User: What is the target, and where is the site?

Model: It is a HEAT repeat domain-containing protein from an unclassified Corallococcus, and the sequence may be just one domain. The site spans two mostly helical stretches and their adjoining loops. All structures and effects on binding described here come from computation, not experiment.

User: The binder is a nanobody, numbered sequentially along its chain.

Target: MEALASSDNNRIRDALVRWALSSEDWRPVQAECLRLLAHPDAGLRGVAAISLSHLARIHRTLDRKEVTEALQALASDPEMGGQAEMALDDIRLFIPTATAE

Starting nanobody: QVQLVESGGGLVQAGGSLRLSCAASGFIFSIGILWWYRQAPGKEREWVAAILVKAGIAWYADSVKGRFTISRDNAKNTVYLQMNSLKPEDTAVYYCNVKQRRSRRSAKDYWGQGTQVTVSA

Backbone model:
Amino acid sequence: MEALASSDNNRIRDALVRWALSSEDWRPVQAECLRLLAHPDAGLRGVAAISLSHLARIHRTLDRKEVTEALQALASDPEMGGQAEMALDDIRLFIPTATAE
Amino acid sequence: QVQLVESGGGLVQAGGSLRLSCAASGFIFSIGILWWYRQAPGKEREWVAAILVKAGIAWYADSVKGRFTISRDNAKNTVYLQMNSLKPEDTAVYYCNVKQRRSRRSAKDYWGQGTQVTVSA
């Protein structure tokens, strides 16, 4: 039981990270990350948050409002709240908010 | 007092639909993520769906994808699970679940009492 579930989740984690690091189009990667933020496996929730950080760093853009709201929801997660906070910090760092001029 | 209350279960023929509700009350902080689980007789509890309550972003187990839809009514603090194209293997007690951080070192795991869904062939 545990071995089969762990094997599938490990494969998904690895695939998501590779995709986040290599994809030219951030939108489908973002969509999958957002979906996995609610996954019952804490490791997948954490890698989804880390992958959103990768998208922010690499592409300097993403759907900031939607992603921020999702990560703020994850910040209440007892297991992955810290990962969510780190990803929020990365978004603020790499995707500057447009200033009113 | 913090409470989660499921409702909307019942008996339905295969191919039918039901809508479950999970009403949340007594939470001091906003709910981040709400999970739906189910447990069939003699089986381990399995995850079904989840929603990031504020964002409305939902995720589904492969076994229910395309048939179940999760939604929310934040004014009523209620999350819904619309279950369509029901199959006998969907028969289970359905639970909603919220985990909430109380402090850096303390978290609370809230479960409803469950609602029975029975799908006849």

What does L52I+A55V in CDR2 do?

Model: It gives a predicted gain and becomes the current lead. The starting nanobody has no reliably modelled placement, whereas here I52 rests against target A70 and V55 against target E69. Branched nonpolar side chains may suit this helix face, but neither replacement can be credited separately.

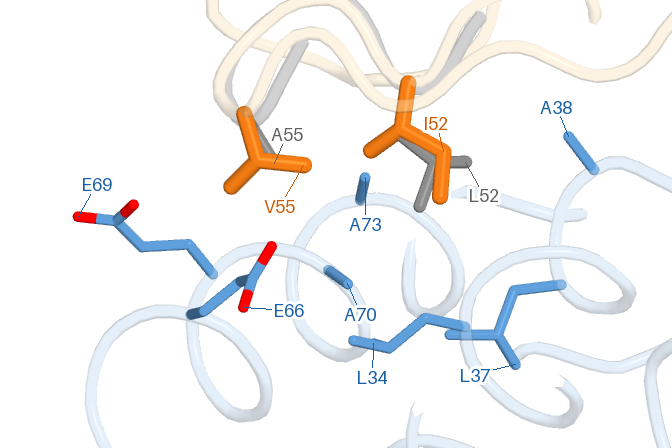
L52I+A55V near target L37, A38, E69 and A70, with old side chains gray, new ones orange and target residues blue. Only one of the repeated predictions is pictured each time, with dashes for its possible hydrogen bonds; the text goes by what most predictions agree on, which may be fewer bonds.

User: What about A107S in CDR3?

Model: The predicted effect is neutral, and the current lead stays. Alanine and serine both lie against target P78, and the added hydroxyl finds no apparent partner.

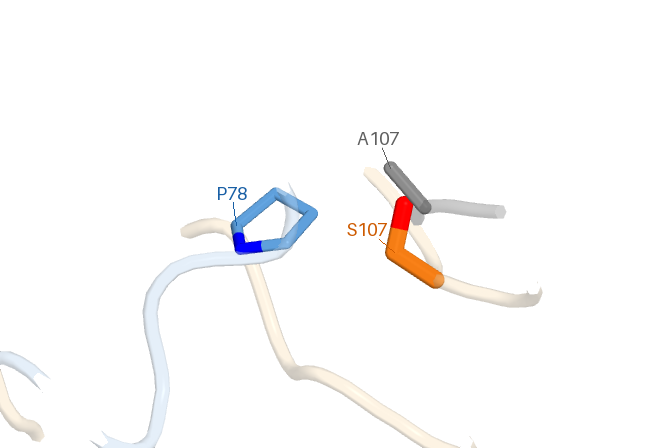
A107S beside target P78.

User: And G32Y in CDR1?

Model: This variant is predicted to bind more tightly and becomes the current lead. Glycine only grazes target A73, while tyrosine settles against target S76. The ring probably supplies contact surface that glycine lacks, outweighing the loss of binder V55's contact with target E69.

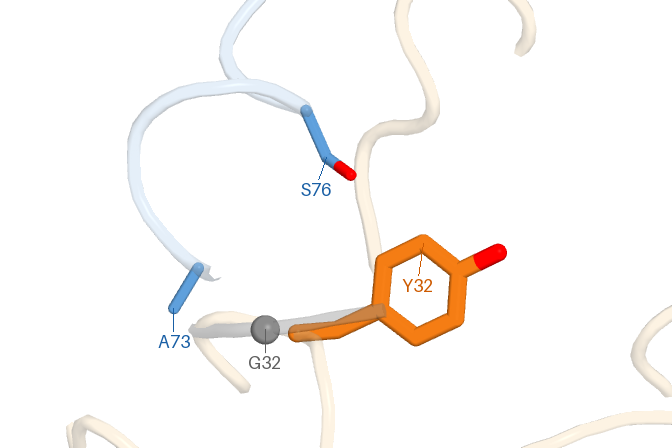
G32Y with target A73 and S76.

User: How does I31L+R101P, in CDR1 and CDR3, fare?

Model: It brings a large predicted loss. Either residue at 31 merely brushes target Q72, A73 and S76. R101, however, makes a backbone-to-backbone hydrogen bond with target S76, lies along S76, D77, P78 and G81, and forms a salt bridge with E85. Proline retains only a faint touch on S76, and binder A107 loses target P78. That casts suspicion on R101P, though this pair does not isolate it.

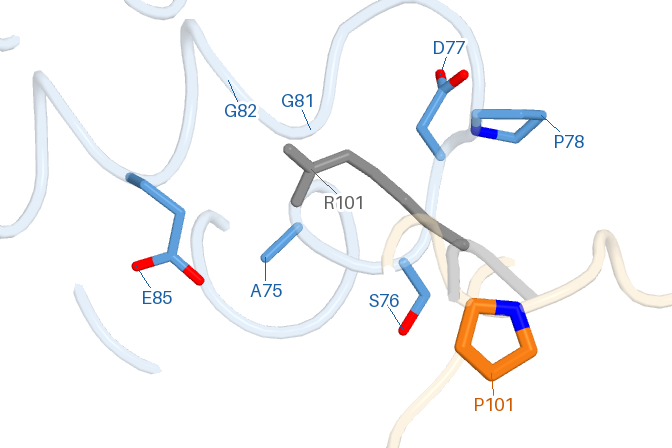
R101P beside target S76, D77, P78, G81 and E85.

User: What happens with W35M in CDR1?

Model: It is computed to be strongly unfavorable. Tryptophan covers target H39, P40 and R45, and with methionine the complex cannot be modelled reliably. A broad, rigid ring likely supports this patch in a way a thin, flexible chain cannot.

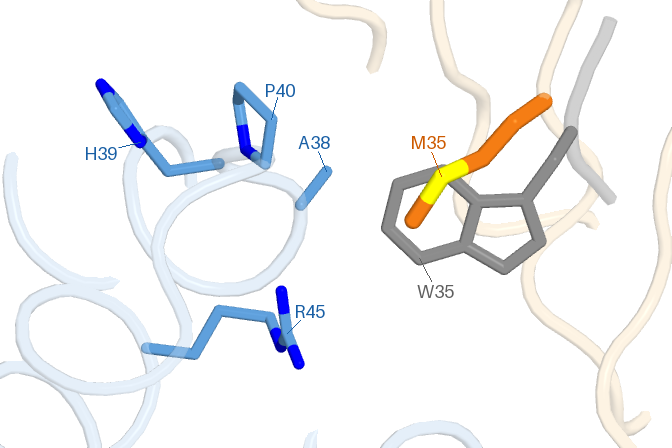
W35M with target A38, H39, P40 and R45.

User: And A50L in CDR2?

Model: The predicted effect is strongly negative. Alanine makes only glancing contact with target A38, and leucine leaves the nanobody without a dependable placement. There may be no room for a larger side chain here.

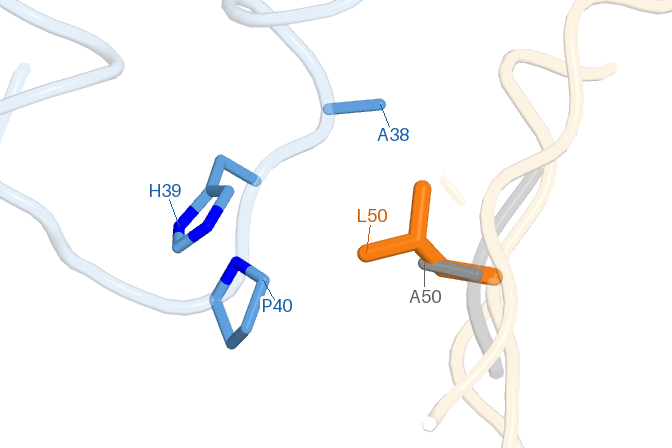
A50L near target A38, H39 and P40.

User: What does R101P do alone?

Model: It is predicted to be very harmful, so I31L is not needed for a large loss. No trustworthy arrangement of the complex emerges. Proline lacks both arginine's charge for target E85 and a backbone NH, and it restricts the loop's shape, any of which could undermine the hold around target S76.

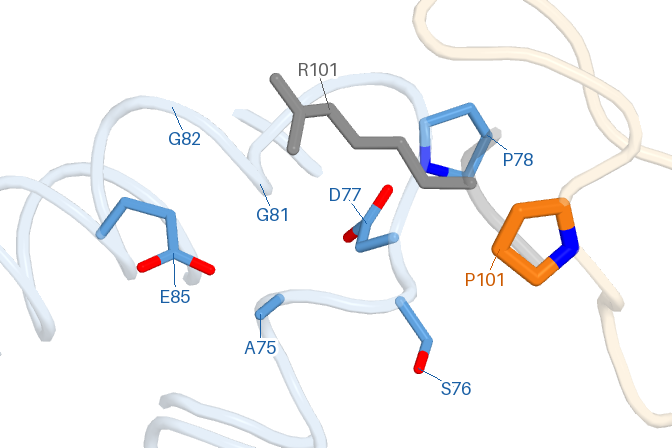
R101P with target S76, D77, P78 and E85.

User: How about W59P in CDR2?

Model: This gives a large predicted gain and becomes the current lead. Tryptophan touches target R35, L36, A38 and H39, whereas proline touches only A38. Elsewhere, binder I33 gains target A38 and V55 regains E69, while binder I52 loses target L37 and I57 loses R35. Removing the bulky ring may let the nanobody seat itself better, although the contacts alone do not explain the size of the effect.

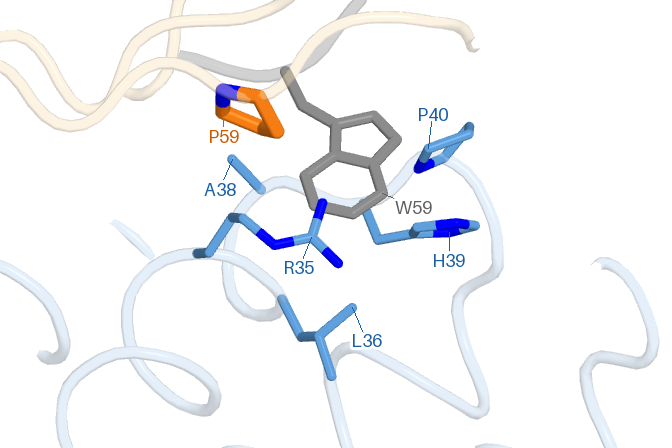
W59P near target R35, L36, A38 and H39.

User: What of P59Q+R101H, in CDR2 and CDR3?

Model: The variant is predicted to bind more weakly. Glutamine keeps target A38 and adds contact and a hydrogen bond with R35. Histidine keeps the backbone bond to target S76 and touches S76 and P78, but gives up D77, G81 and the E85 salt bridge. Binder I33 also loses target A38. The new hydrogen bond apparently does not compensate, but the blame cannot be divided between the replacements.

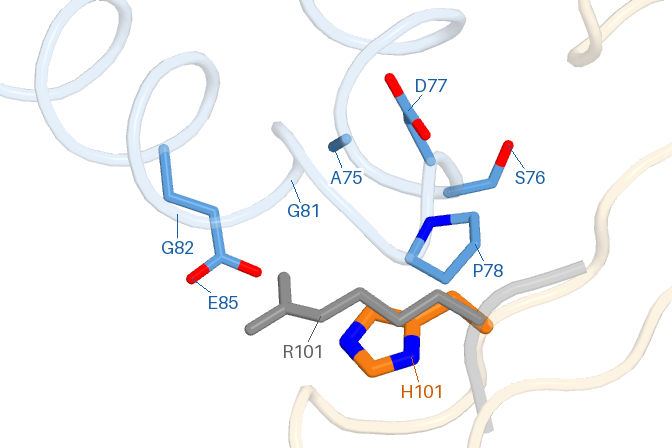
R101H with target S76, P78 and E85.

User: And R101I?

Model: The result is a predicted loss. Isoleucine touches only target S76, with neither the backbone bond nor the salt bridge. A shorter, uncharged side chain seems unable to follow the loop to target E85 as arginine does.

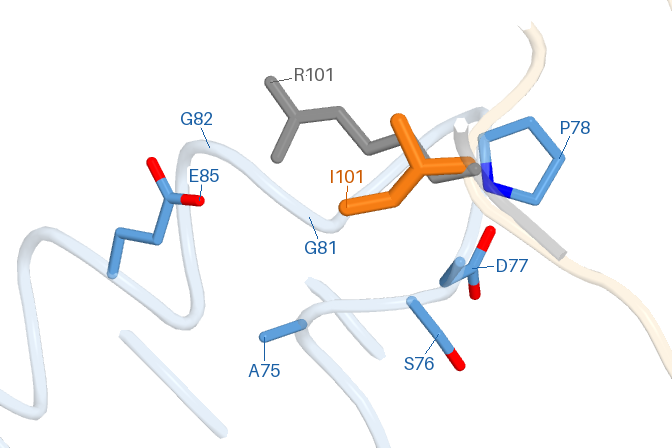
R101I near target S76, G81 and E85.

User: What does I57L+R101W, in CDR2 and CDR3, do?

Model: Its predicted effect is strongly negative. Leucine, like isoleucine, sits against target L34. W101 contacts target L74, S76, D77 and P78 but forms neither of arginine's polar links. Binder W35 trades packing against target A38 for a hydrogen bond to its backbone, while binder Y32 loses target S76 and I33 loses A73. The large ring may displace the nanobody, though I57L could contribute.

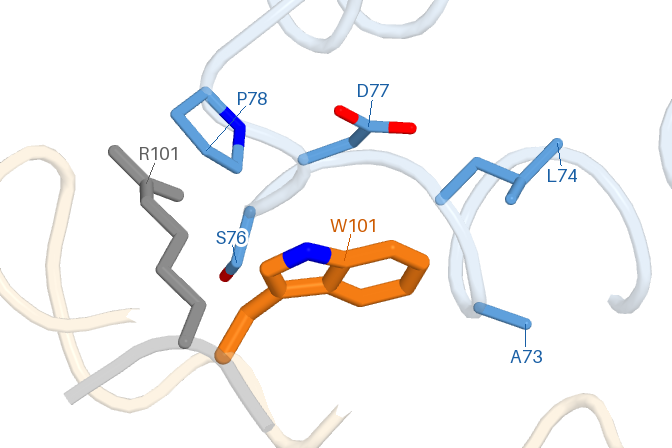
R101W with target L74, S76, D77 and P78, the old binder overlaid on the new pose.

User: How does Y32W in CDR1 compare?

Model: It is computed to be unfavorable. Both rings rest against target S76, and binder R101 even gains a hydrogen bond to the backbone of target A75, so the contacts leave the loss unexplained. With tyrosine ahead of both glycine and tryptophan, an intermediate size may fit best.

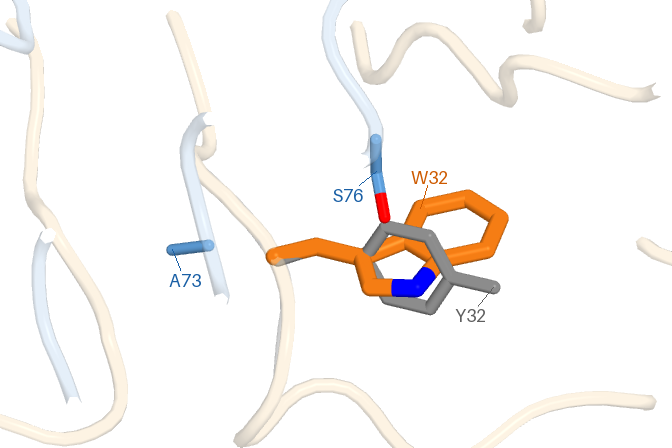
Y32W beside target A73 and S76.

User: And V55R in CDR2?

Model: This replacement is predicted to be harmful. Arginine keeps valine's contacts with target E66 and E69 and adds a salt bridge to E69, but it also comes close to the positive target K65. Repulsion, along with the cost of fixing a flexible chain in place, may outweigh the bridge.

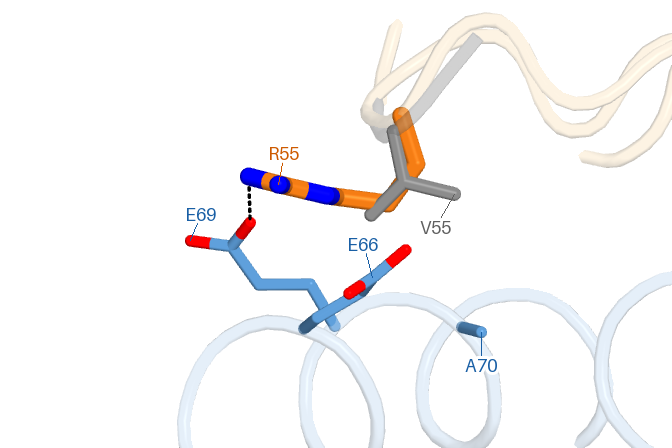
V55R with target E66, E69 and A70.

User: What does A107S do in the current lead, which now carries Y32 and P59?

Model: It is again predicted to be harmless, with no gain, and is not carried forward. Either small side chain maintains contact with target P78.

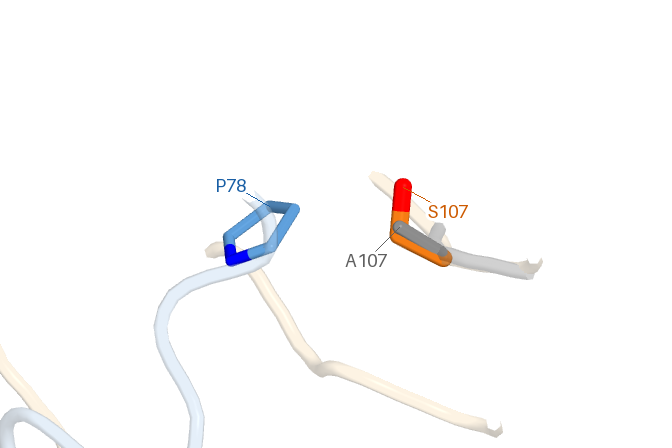
A107S next to target P78.

User: What about K99Y in CDR3?

Model: A large predicted loss follows. Tyrosine touches target P78 as lysine does, but binder R101 loses its contacts with target D77 and P78. The ring may crowd that arginine away from the loop.

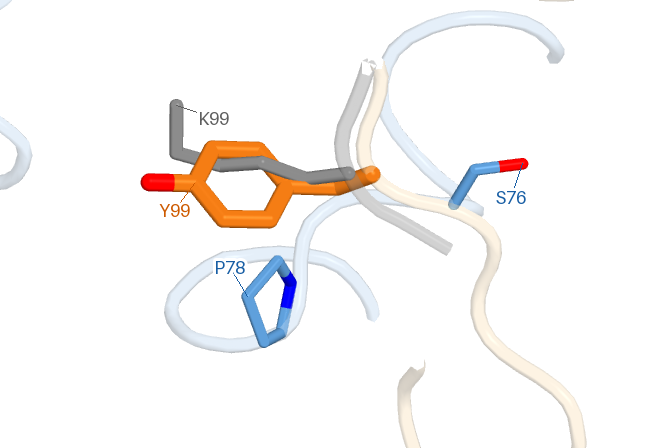
K99Y near target S76 and P78.

User: And I57N in CDR2?

Model: This variant is predicted to bind more weakly. Asparagine still meets target L34, and binder I52 picks up target L37. A polar amide is probably a poorer partner than isoleucine for the nonpolar L34.

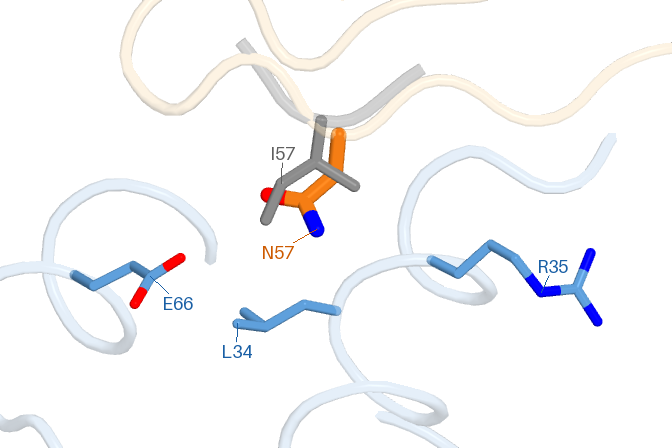
I57N with target L34, R35 and E66.

User: Which design comes out best overall?

Model: The one carrying G32Y+L52I+A55V+W59P. It shows a large predicted gain over the start, and its interface is modelled with confidence.

Its sequence is: QVQLVESGGGLVQAGGSLRLSCAASGFIFSIYILWWYRQAPGKEREWVAAIIVKVGIAPYADSVKGRFTISRDNAKNTVYLQMNSLKPEDTAVYYCNVKQRRSRRSAKDYWGQGTQVTVSA

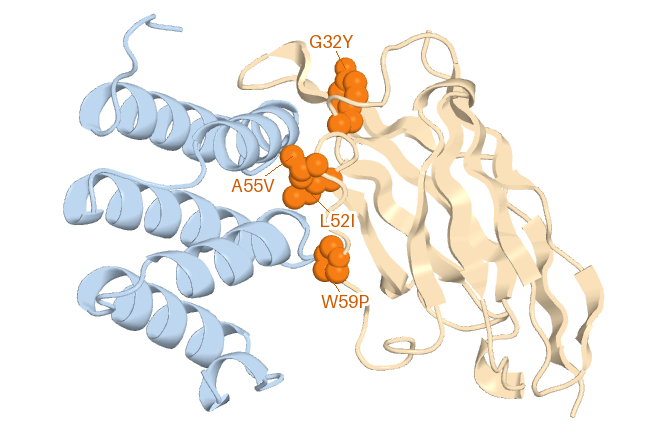
The final complex, with the target pale blue, the binder pale orange and side chains that differ from the start as orange spheres.

User: What does this target want from a binder?

Model: The predictions favor two anchors. One is tryptophan at binder position 35, covering target A38, H39, P40 and R45. The other is arginine at 101, bonded through its backbone to target S76 and reaching along the loop to E85. Around that loop, they favor tyrosine at 32 against target S76, lysine over tyrosine at 99, and either alanine or serine at 107 against target P78.

Along the helices, they favor compact nonpolar side chains on the binder: I52 against target A38 and A70, V55 against E66 and E69, I57 against L34, and P59 against A38. Binder I33 and framework W47 also make contacts in the model, but are not varied.

The predictions argue against replacing either anchor, adding bulk at 50, placing tryptophan at 32 or 59, a polar amide at 57, or arginine at 55 near target K65. An extra hydrogen bond or salt bridge does not by itself ensure tighter predicted binding here.